Biochemist: A glutamate on a helix of the target sits ringed by antibody side chains. The target is TsaE, a tRNA threonylcarbamoyladenosine biosynthesis protein from Verrucomicrobiales, and the binder is an Fv.

The target sequence: MQQLFPIEIHSAEAMKDFGSSLAKQLRSGDILALIGDLGAGKTQLTQGIASALGRTDAVTSPTFALVNEYKDCAPELIHFDWYRMERPEELLAIGWEDYLERDAILVIEWPDRFPEMIPAGSHCIHIEHLESGRRLSYAQA

The starting design: VH: QVQLVQSGAEVKKPGSSVKVSCKASGGTFTRNKIHWVRQAPGQGLEWIGRINPRSGRTNYNQKFKGRATITADKSTSTAYMELSSLRSEDTAVYYCARRGGDKSNYFDYWGQGTLVTVSS VL: QIQLTQSPSSLSASVGDRVTITCSASSSDILIYWYQQKPGKAPKAWIYHNDNLASGVPSRFSGSGSGTDYTLTISSLQPEDFATYYCQQLDEEPSTFGGGTKVEIK

The predicted pose of the binder on its target:
Amino acid sequence: MQQLFPIEIHSAEAMKDFGSSLAKQLRSGDILALIGDLGAGKTQLTQGIASALGRTDAVTSPTFALVNEYKDCAPELIHFDWYRMERPEELLAIGWEDYLERDAILVIEWPDRFPEMIPAGSHCIHIEHLESGRRLSYAQA
Amino acid sequence: QVQLVQSGAEVKKPGSSVKVSCKASGGTFTRNKIHWVRQAPGQGLEWIGRINPRSGRTNYNQKFKGRATITADKSTSTAYMELSSLRSEDTAVYYCARRGGDKSNYFDYWGQGTLVTVSS
Amino acid sequence: QIQLTQSPSSLSASVGDRVTITCSASSSDILIYWYQQKPGKAPKAWIYHNDNLASGVPSRFSGSGSGTDYTLTISSLQPEDFATYYCQQLDEEPSTFGGGTKVEIK
């Protein structure tokens, strides 16, 4: 995982390609926390991951739905967006603790909304805007 | 390579308890759930329960709820299954198995089995 | 909970025979896993997600099924295929196994 970073990405297609490379490093029980501003490419990266796990349909951020379950992925992929949540109690109310028990890969957009809720051992990816493209860096929670 | 090594065979009296250990090596212990399955002589496979070593959360087959306790020790990469109030019908080989995290997601590594014999 | 019913419970066949083992589920459209177990050994994963061979499994084995009915087929039985085969579901907890099918070679 860590050996893939840092990396600079200069197109949406390259971001999806990198997501496919990440998927090879991900296993059931892994949690991926994507930290970056609006338009940083979090959902494009998630699309690349999902496609490599077997999804053929589009991936969109669950900004209003809060969570999307991609059961057509192997392992299953569960995609969260914490952006619109105001308090950690809302995350608990949608069954966050039960999702942590799923035999699935979890991807979280806007995890810095509740840093205290990011599980220990999560793969944190920071996506920074560059003048031309993105810089992705890795840290483990 | 991932390996699960179980504790040795045990002979127990009715009404006592047994605690079987399952030491994992060659992987990251907290990344995979550990399941316990038993097999009575000449019989099929029966799921007892499982633990998520990361969270410590368990789930049990209702048949064993109240008698089975599954725990995990992260510092030693060891899972345990304790069965109390033993009866002769609890005589079986007890297996630990890990659920793989790849796309196949089957029980990819099994312990060698621990024979528990319950006799008076 | 999901119940799995295997048939037959045992069979005898000659080397080279085609063998079919069935697993019927009480719920529709689940993912079935198959395990091979030889006497005195732990089970080994054999087929996953109904029709995918586990690593190292010979190509004479195949899986199929949909709805409630699933099969494991051996196209040409070999002496090393003497074993008991179990189906399993992991769609819900408690996980359940079929009763097993013992394959004996004449």

How do they meet?

Structural biologist: That glutamate is E101, contacted by VH R50, N52, S55 and R57. Nearby, target D103 pairs with VH K33 and R99, while VH R31 and G101 meet the target loop from R27 to D30. Numbering is sequential along each chain. All structures and binding outcomes here are computed, and none comes from an assay.

Biochemist: Taking the start as our reference, would the VH R57→K mutant outcompete it?

Structural biologist: Plausibly not; they are predicted to be evenly matched. In CDR-H2, arginine forms a salt bridge with target D98 and a hydrogen bond to the E97 backbone. Lysine keeps only the contact with E101, so those polar links seem dispensable. R57 stays.

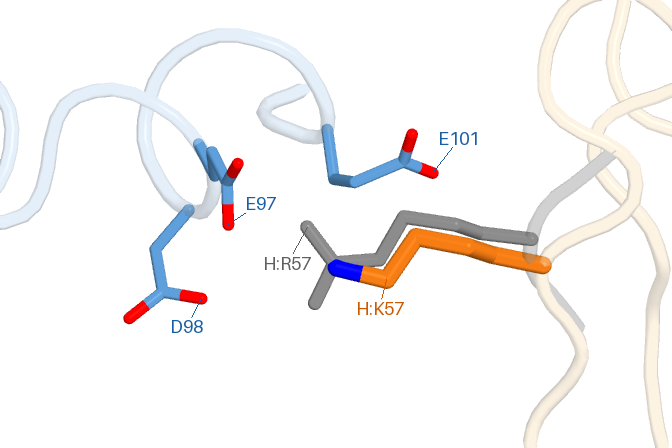
VH R57→K beside target E97, D98 and E101, with the old side chain gray, the new one orange and target residues blue. The close-ups each come from a single predicted structure, whose polar contacts are dashed; the discussion ignores those that don't recur across predictions.

Biochemist: Should I worry that VH K103→R might wreck binding?

Structural biologist: No, predicted binding is about the same. Both long, positive side chains rest against target A74 from CDR-H3. We keep K103.

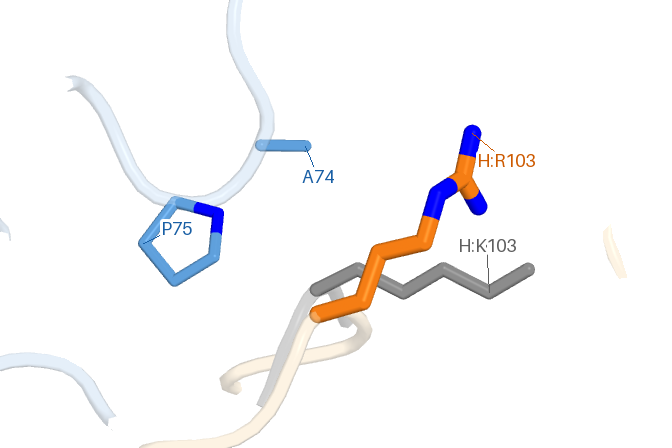
VH K103→R with target A74 and P75.

Biochemist: Compare VH G101→D with the reference: which binds more tightly?

Structural biologist: The mutant, by a wide predicted margin. This CDR-H3 glycine offers only a backbone hydrogen bond to target S28. Aspartate retains it, bonds further with S28 and lies against R27 in a salt bridge. VH R31 also gains a bond to the S28 backbone. The negative charge probably suits a spot where target and binder arginines crowd together. This becomes the reference.

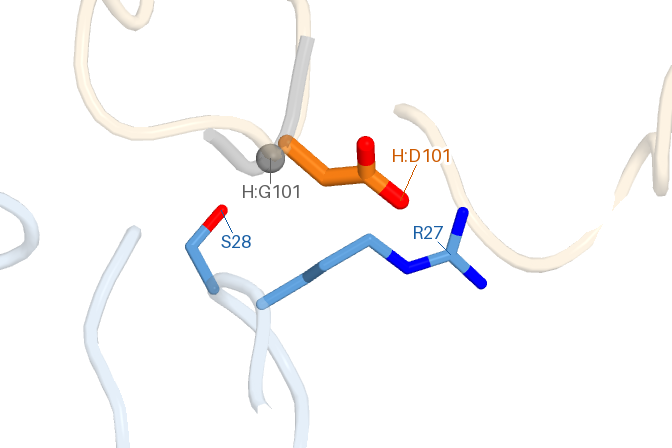
VH G101→D with target R27 and S28.

Biochemist: Rate VH R99→S with VH D101→E: helps, hurts or neutral?

Structural biologist: Hurts badly, in the prediction. The reference's salt bridges from these positions to target D103 and R27 are both at stake, since serine lacks the charge and glutamate is longer than aspartate. The mutant has no reliable bound structure, and I can't separate the substitutions' effects.

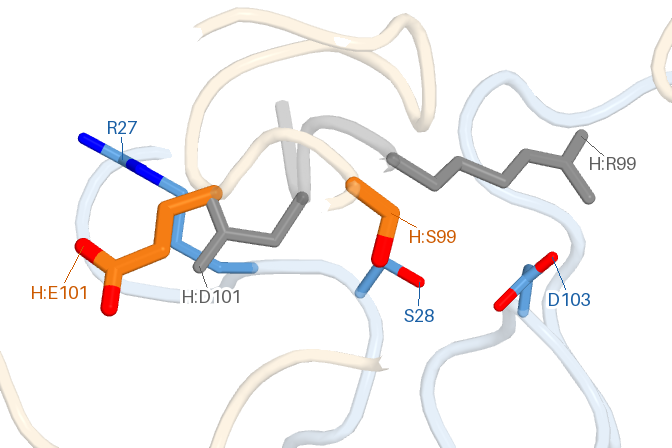
VH R99→S and D101→E with target R27, S28 and D103.

Biochemist: Where does VH K103→H land relative to the reference?

Structural biologist: Below it, as modelled. Lysine sits against target A74, whereas histidine only grazes A74 and P75. The shorter ring apparently fails to settle in this setting, so lysine stays.

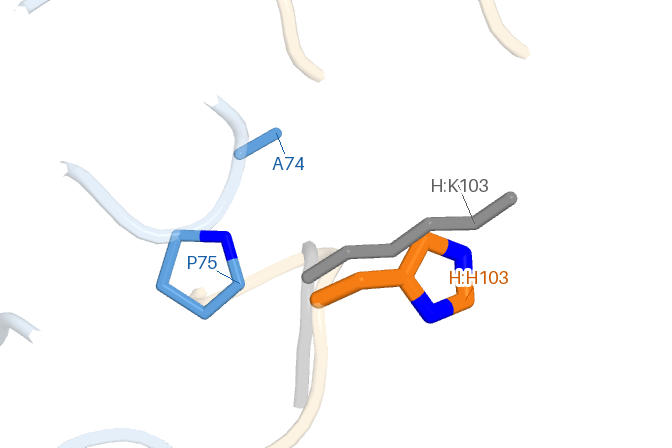
VH K103→H with target A74 and P75.

Biochemist: Would VH R31→N outcompete the reference?

Structural biologist: No, it is expected to lose. Although near the positive target R27, this CDR-H1 arginine pairs with D30 and bonds to the S28 backbone. Asparagine makes no lasting contact, and VH D101 loses a bond to S28. The replacement probably lacks both the reach and the charge.

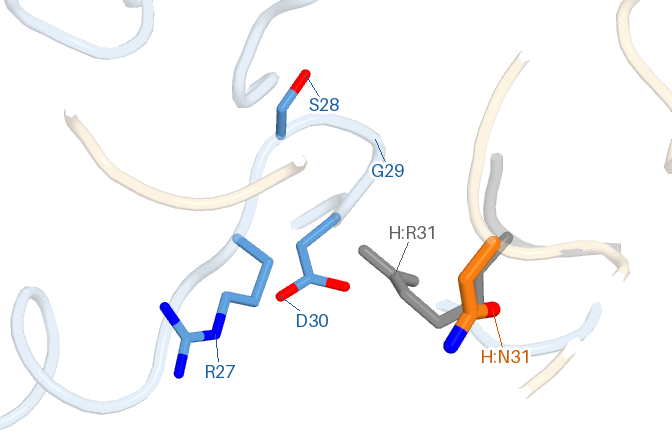
VH R31→N with target R27, S28, G29 and D30.

Biochemist: I'm worried VH N52→G might spoil binding. Should I be?

Structural biologist: Yes, binding is predicted to worsen greatly. This CDR-H2 asparagine lies against target E101 and hydrogen-bonds to it. Glycine removes the side chain and may loosen the loop, though the mutant can't be placed confidently enough to tell.

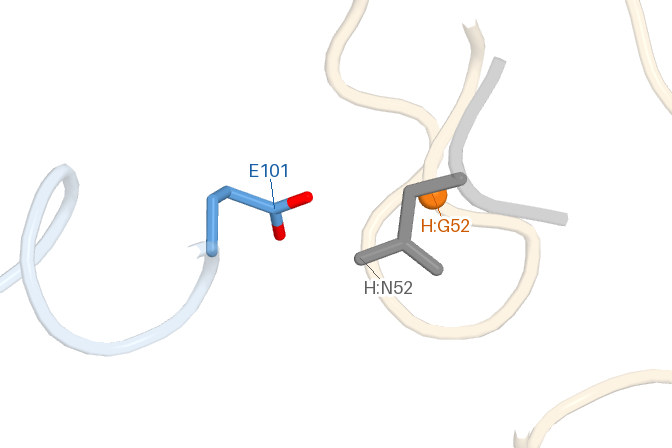
VH N52→G with target E101.

Biochemist: Which binds more tightly, the reference or a mutant with VH K33→F and N52→R?

Structural biologist: The reference is predicted to, by far. Its K33, in CDR-H1, pairs with target D103 and bonds to the E101 backbone, and a phenylalanine side chain can do neither. Arginine may also be too bulky at VH 52. With no trustworthy mutant complex, either or both could be responsible.

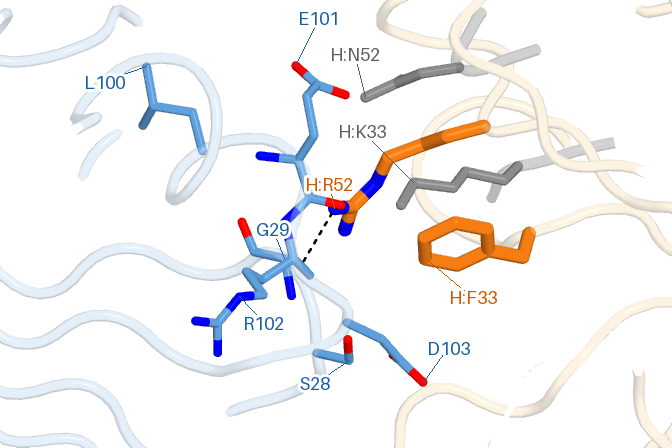
VH K33→F and N52→R with target residues including E101 and D103.

Biochemist: Does VH N105→D help, hurt or do nothing?

Structural biologist: It hurts computed binding severely. This CDR-H3 asparagine hydrogen-bonds to target S28. Aspartate loses the amide donor and may be repelled by target D103, but that is inference, because the mutant's placement is uncertain.

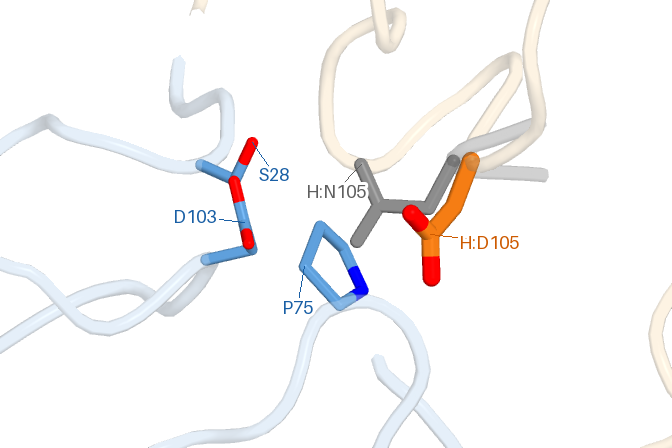
VH N105→D, laid onto the earlier design's pose, with target S28, P75 and D103.

Biochemist: Where does VH N52→A land?

Structural biologist: Below the reference in predicted binding, though less far than glycine. Alanine hardly reaches target E101 and can't replace the hydrogen bond, and VH R57 loses its bond to the target E97 backbone. A compact polar side chain seems to fit best, so N52 stays.

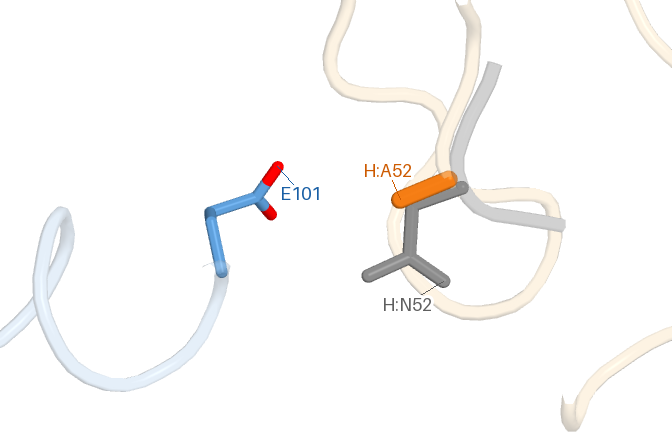
VH N52→A with target E101.

Biochemist: Would VH R31→H beat the reference?

Structural biologist: No, it is predicted to lose. Histidine leans on target R27 and hydrogen-bonds to D30, but arginine's salt bridge and S28 bond are gone, as is a bond from VH D101 to S28. A mostly neutral ring seems an incomplete substitute.

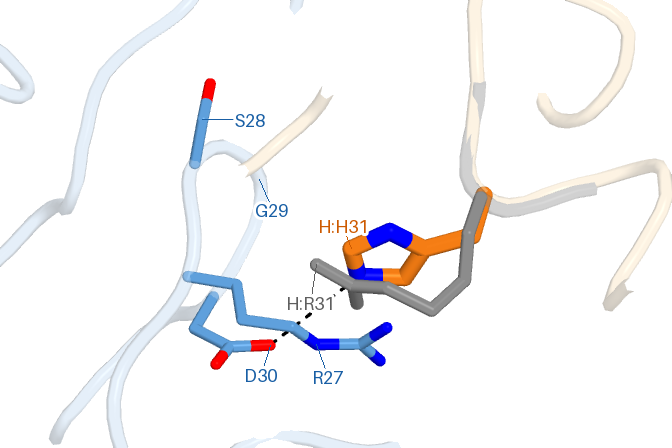
VH R31→H with target R27, S28, G29 and D30.

Biochemist: Is there reason to worry about VL L31→K?

Structural biologist: No, it is expected to enhance binding. The CDR-L1 leucine has no stable contact, while lysine hydrogen-bonds to the backbone of target K71 and C73. Its long, amine-tipped side chain probably suits that loop's carbonyls. This is the new reference, carrying VH D101 too.

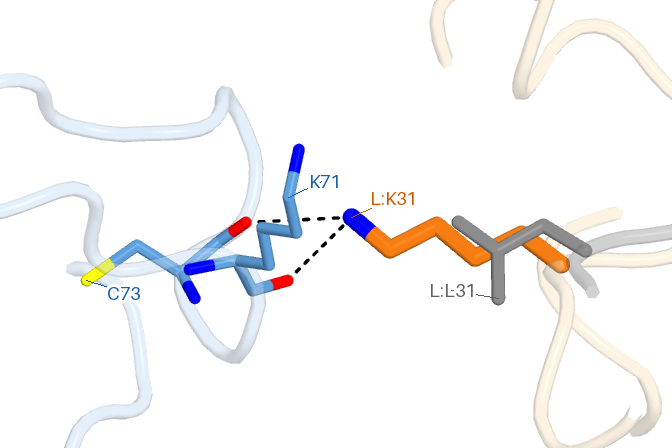
VL L31→K with target K71 and C73.

Biochemist: Compare VH R57→K plus VL K31→N with that reference: which holds tighter?

Structural biologist: The reference, as computed. VH K57 again keeps only its contact with target E101, and VL N31 merely brushes target K71, losing the backbone bonds. Since R57→K alone is neutral in the starting design, I suspect the VL substitution, though this mutant doesn't isolate it. Neither is kept.

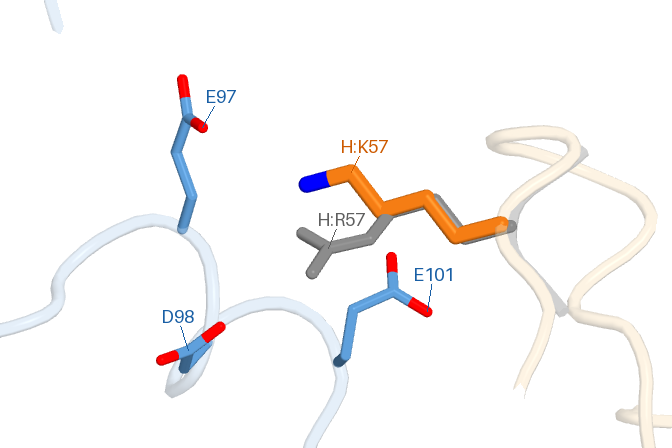
VH R57→K with target E97, D98 and E101.

Biochemist: How do you rate VH R31→Y?

Structural biologist: It hurts predicted binding a great deal. Tyrosine just skims target R27 and gives up the links to D30 and S28, while VH N105 loses its S28 bond. Like asparagine and histidine, it lacks arginine's dependable positive charge, and its bulk may add to the cost.

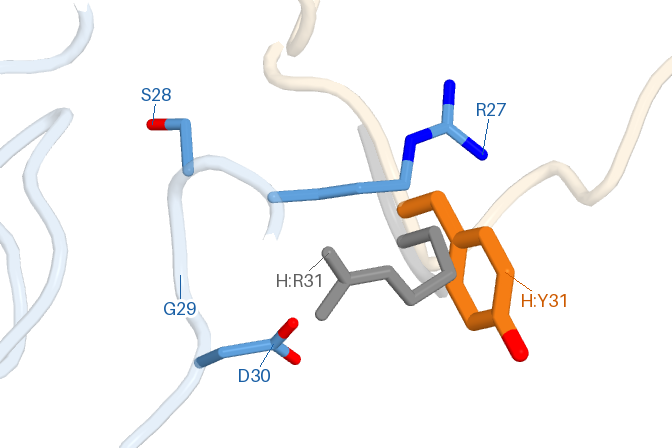
VH R31→Y with target R27, S28, G29 and D30.

Biochemist: Where does VH R50→Y stand against the reference?

Structural biologist: Far below it, by prediction. The CDR-H2 arginine forms a salt bridge with target E101, whereas tyrosine finds no steady partner, and VH N52 no longer nestles against E101. VH R31 also loses its close approach to target R27, but any relief from repulsion apparently can't compensate. R50 stays.

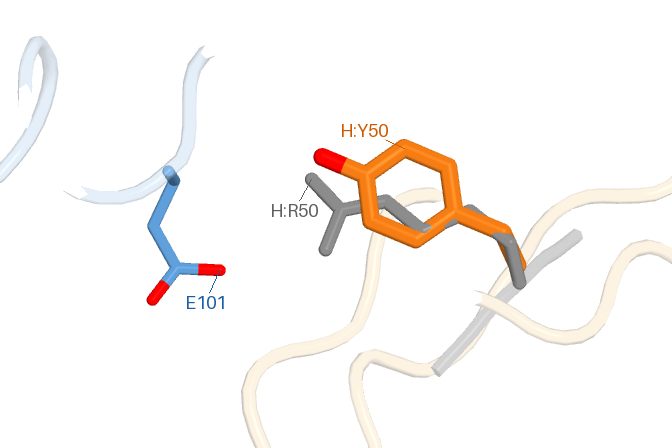
VH R50→Y with target E101.

Biochemist: Would VH S55→N with VH K103→H outcompete the reference?

Structural biologist: Yes, it is predicted to. In CDR-H2, asparagine hydrogen-bonds to target E101 as serine does. Histidine trades contact with target A74 for bonds to the A23 and L26 backbones and a seat against L53 and P75. VL K31 gains contact with A74, while VH N105 loses its bond to target S28. Histidine alone fares worse in the earlier design with VL L31, so its fit may depend on VH N55, VL K31 or both; the contacts don't show how. Neither substitution earns sole credit, and both are kept.

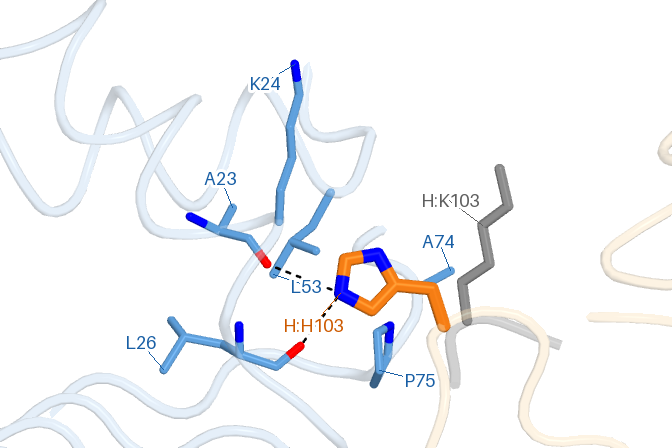
VH K103→H with target A23, K24, L26, L53, A74 and P75.

Biochemist: Which design comes out best overall?

Structural biologist: That one, combining VH S55→N, G101→D and K103→H with VL L31→K. Its interface is modelled with confidence, and its predicted binding is far better than the start's.

Its sequence: VH: QVQLVQSGAEVKKPGSSVKVSCKASGGTFTRNKIHWVRQAPGQGLEWIGRINPRNGRTNYNQKFKGRATITADKSTSTAYMELSSLRSEDTAVYYCARRGDDHSNYFDYWGQGTLVTVSS VL: QIQLTQSPSSLSASVGDRVTITCSASSSDIKIYWYQQKPGKAPKAWIYHNDNLASGVPSRFSGSGSGTDYTLTISSLQPEDFATYYCQQLDEEPSTFGGGTKVEIK

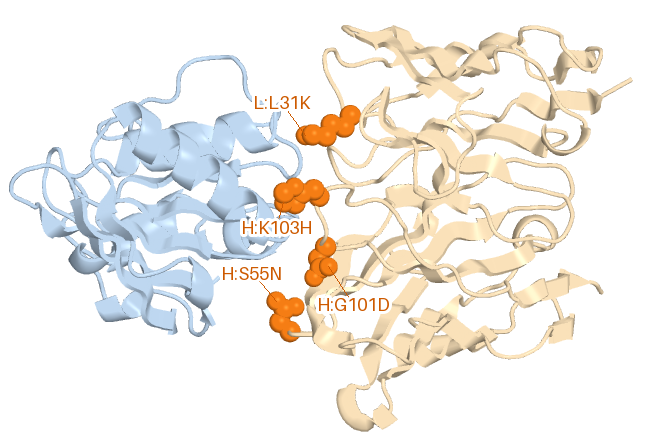
The final complex, with the target pale blue, the binder pale orange and side chains that differ from the start as orange spheres.

Biochemist: So what does this target want from a binder?

Structural biologist: The predictions favor matching charge locally: VH R50 against target E101, VH K33 and R99 against D103, VH R31 against D30, and an aspartate at VH 101 against R27. The evidence for K33 and R99 is less direct, since each changes only alongside another substitution.

They also favor compact hydrogen-bonding side chains at VH 52 and 55 around target E101, and a lysine at VL 31 to reach the backbone of target K71 and C73. VH 57 and 103 accept lysine or arginine in the starting design, while histidine at 103 is favored only in the mutant that also has VH N55 and VL K31.

They disfavor replacing the arginines at VH 31 or 50 with neutral or aromatic residues, trimming VH N52, and putting an aspartate at VH 105, near target D103.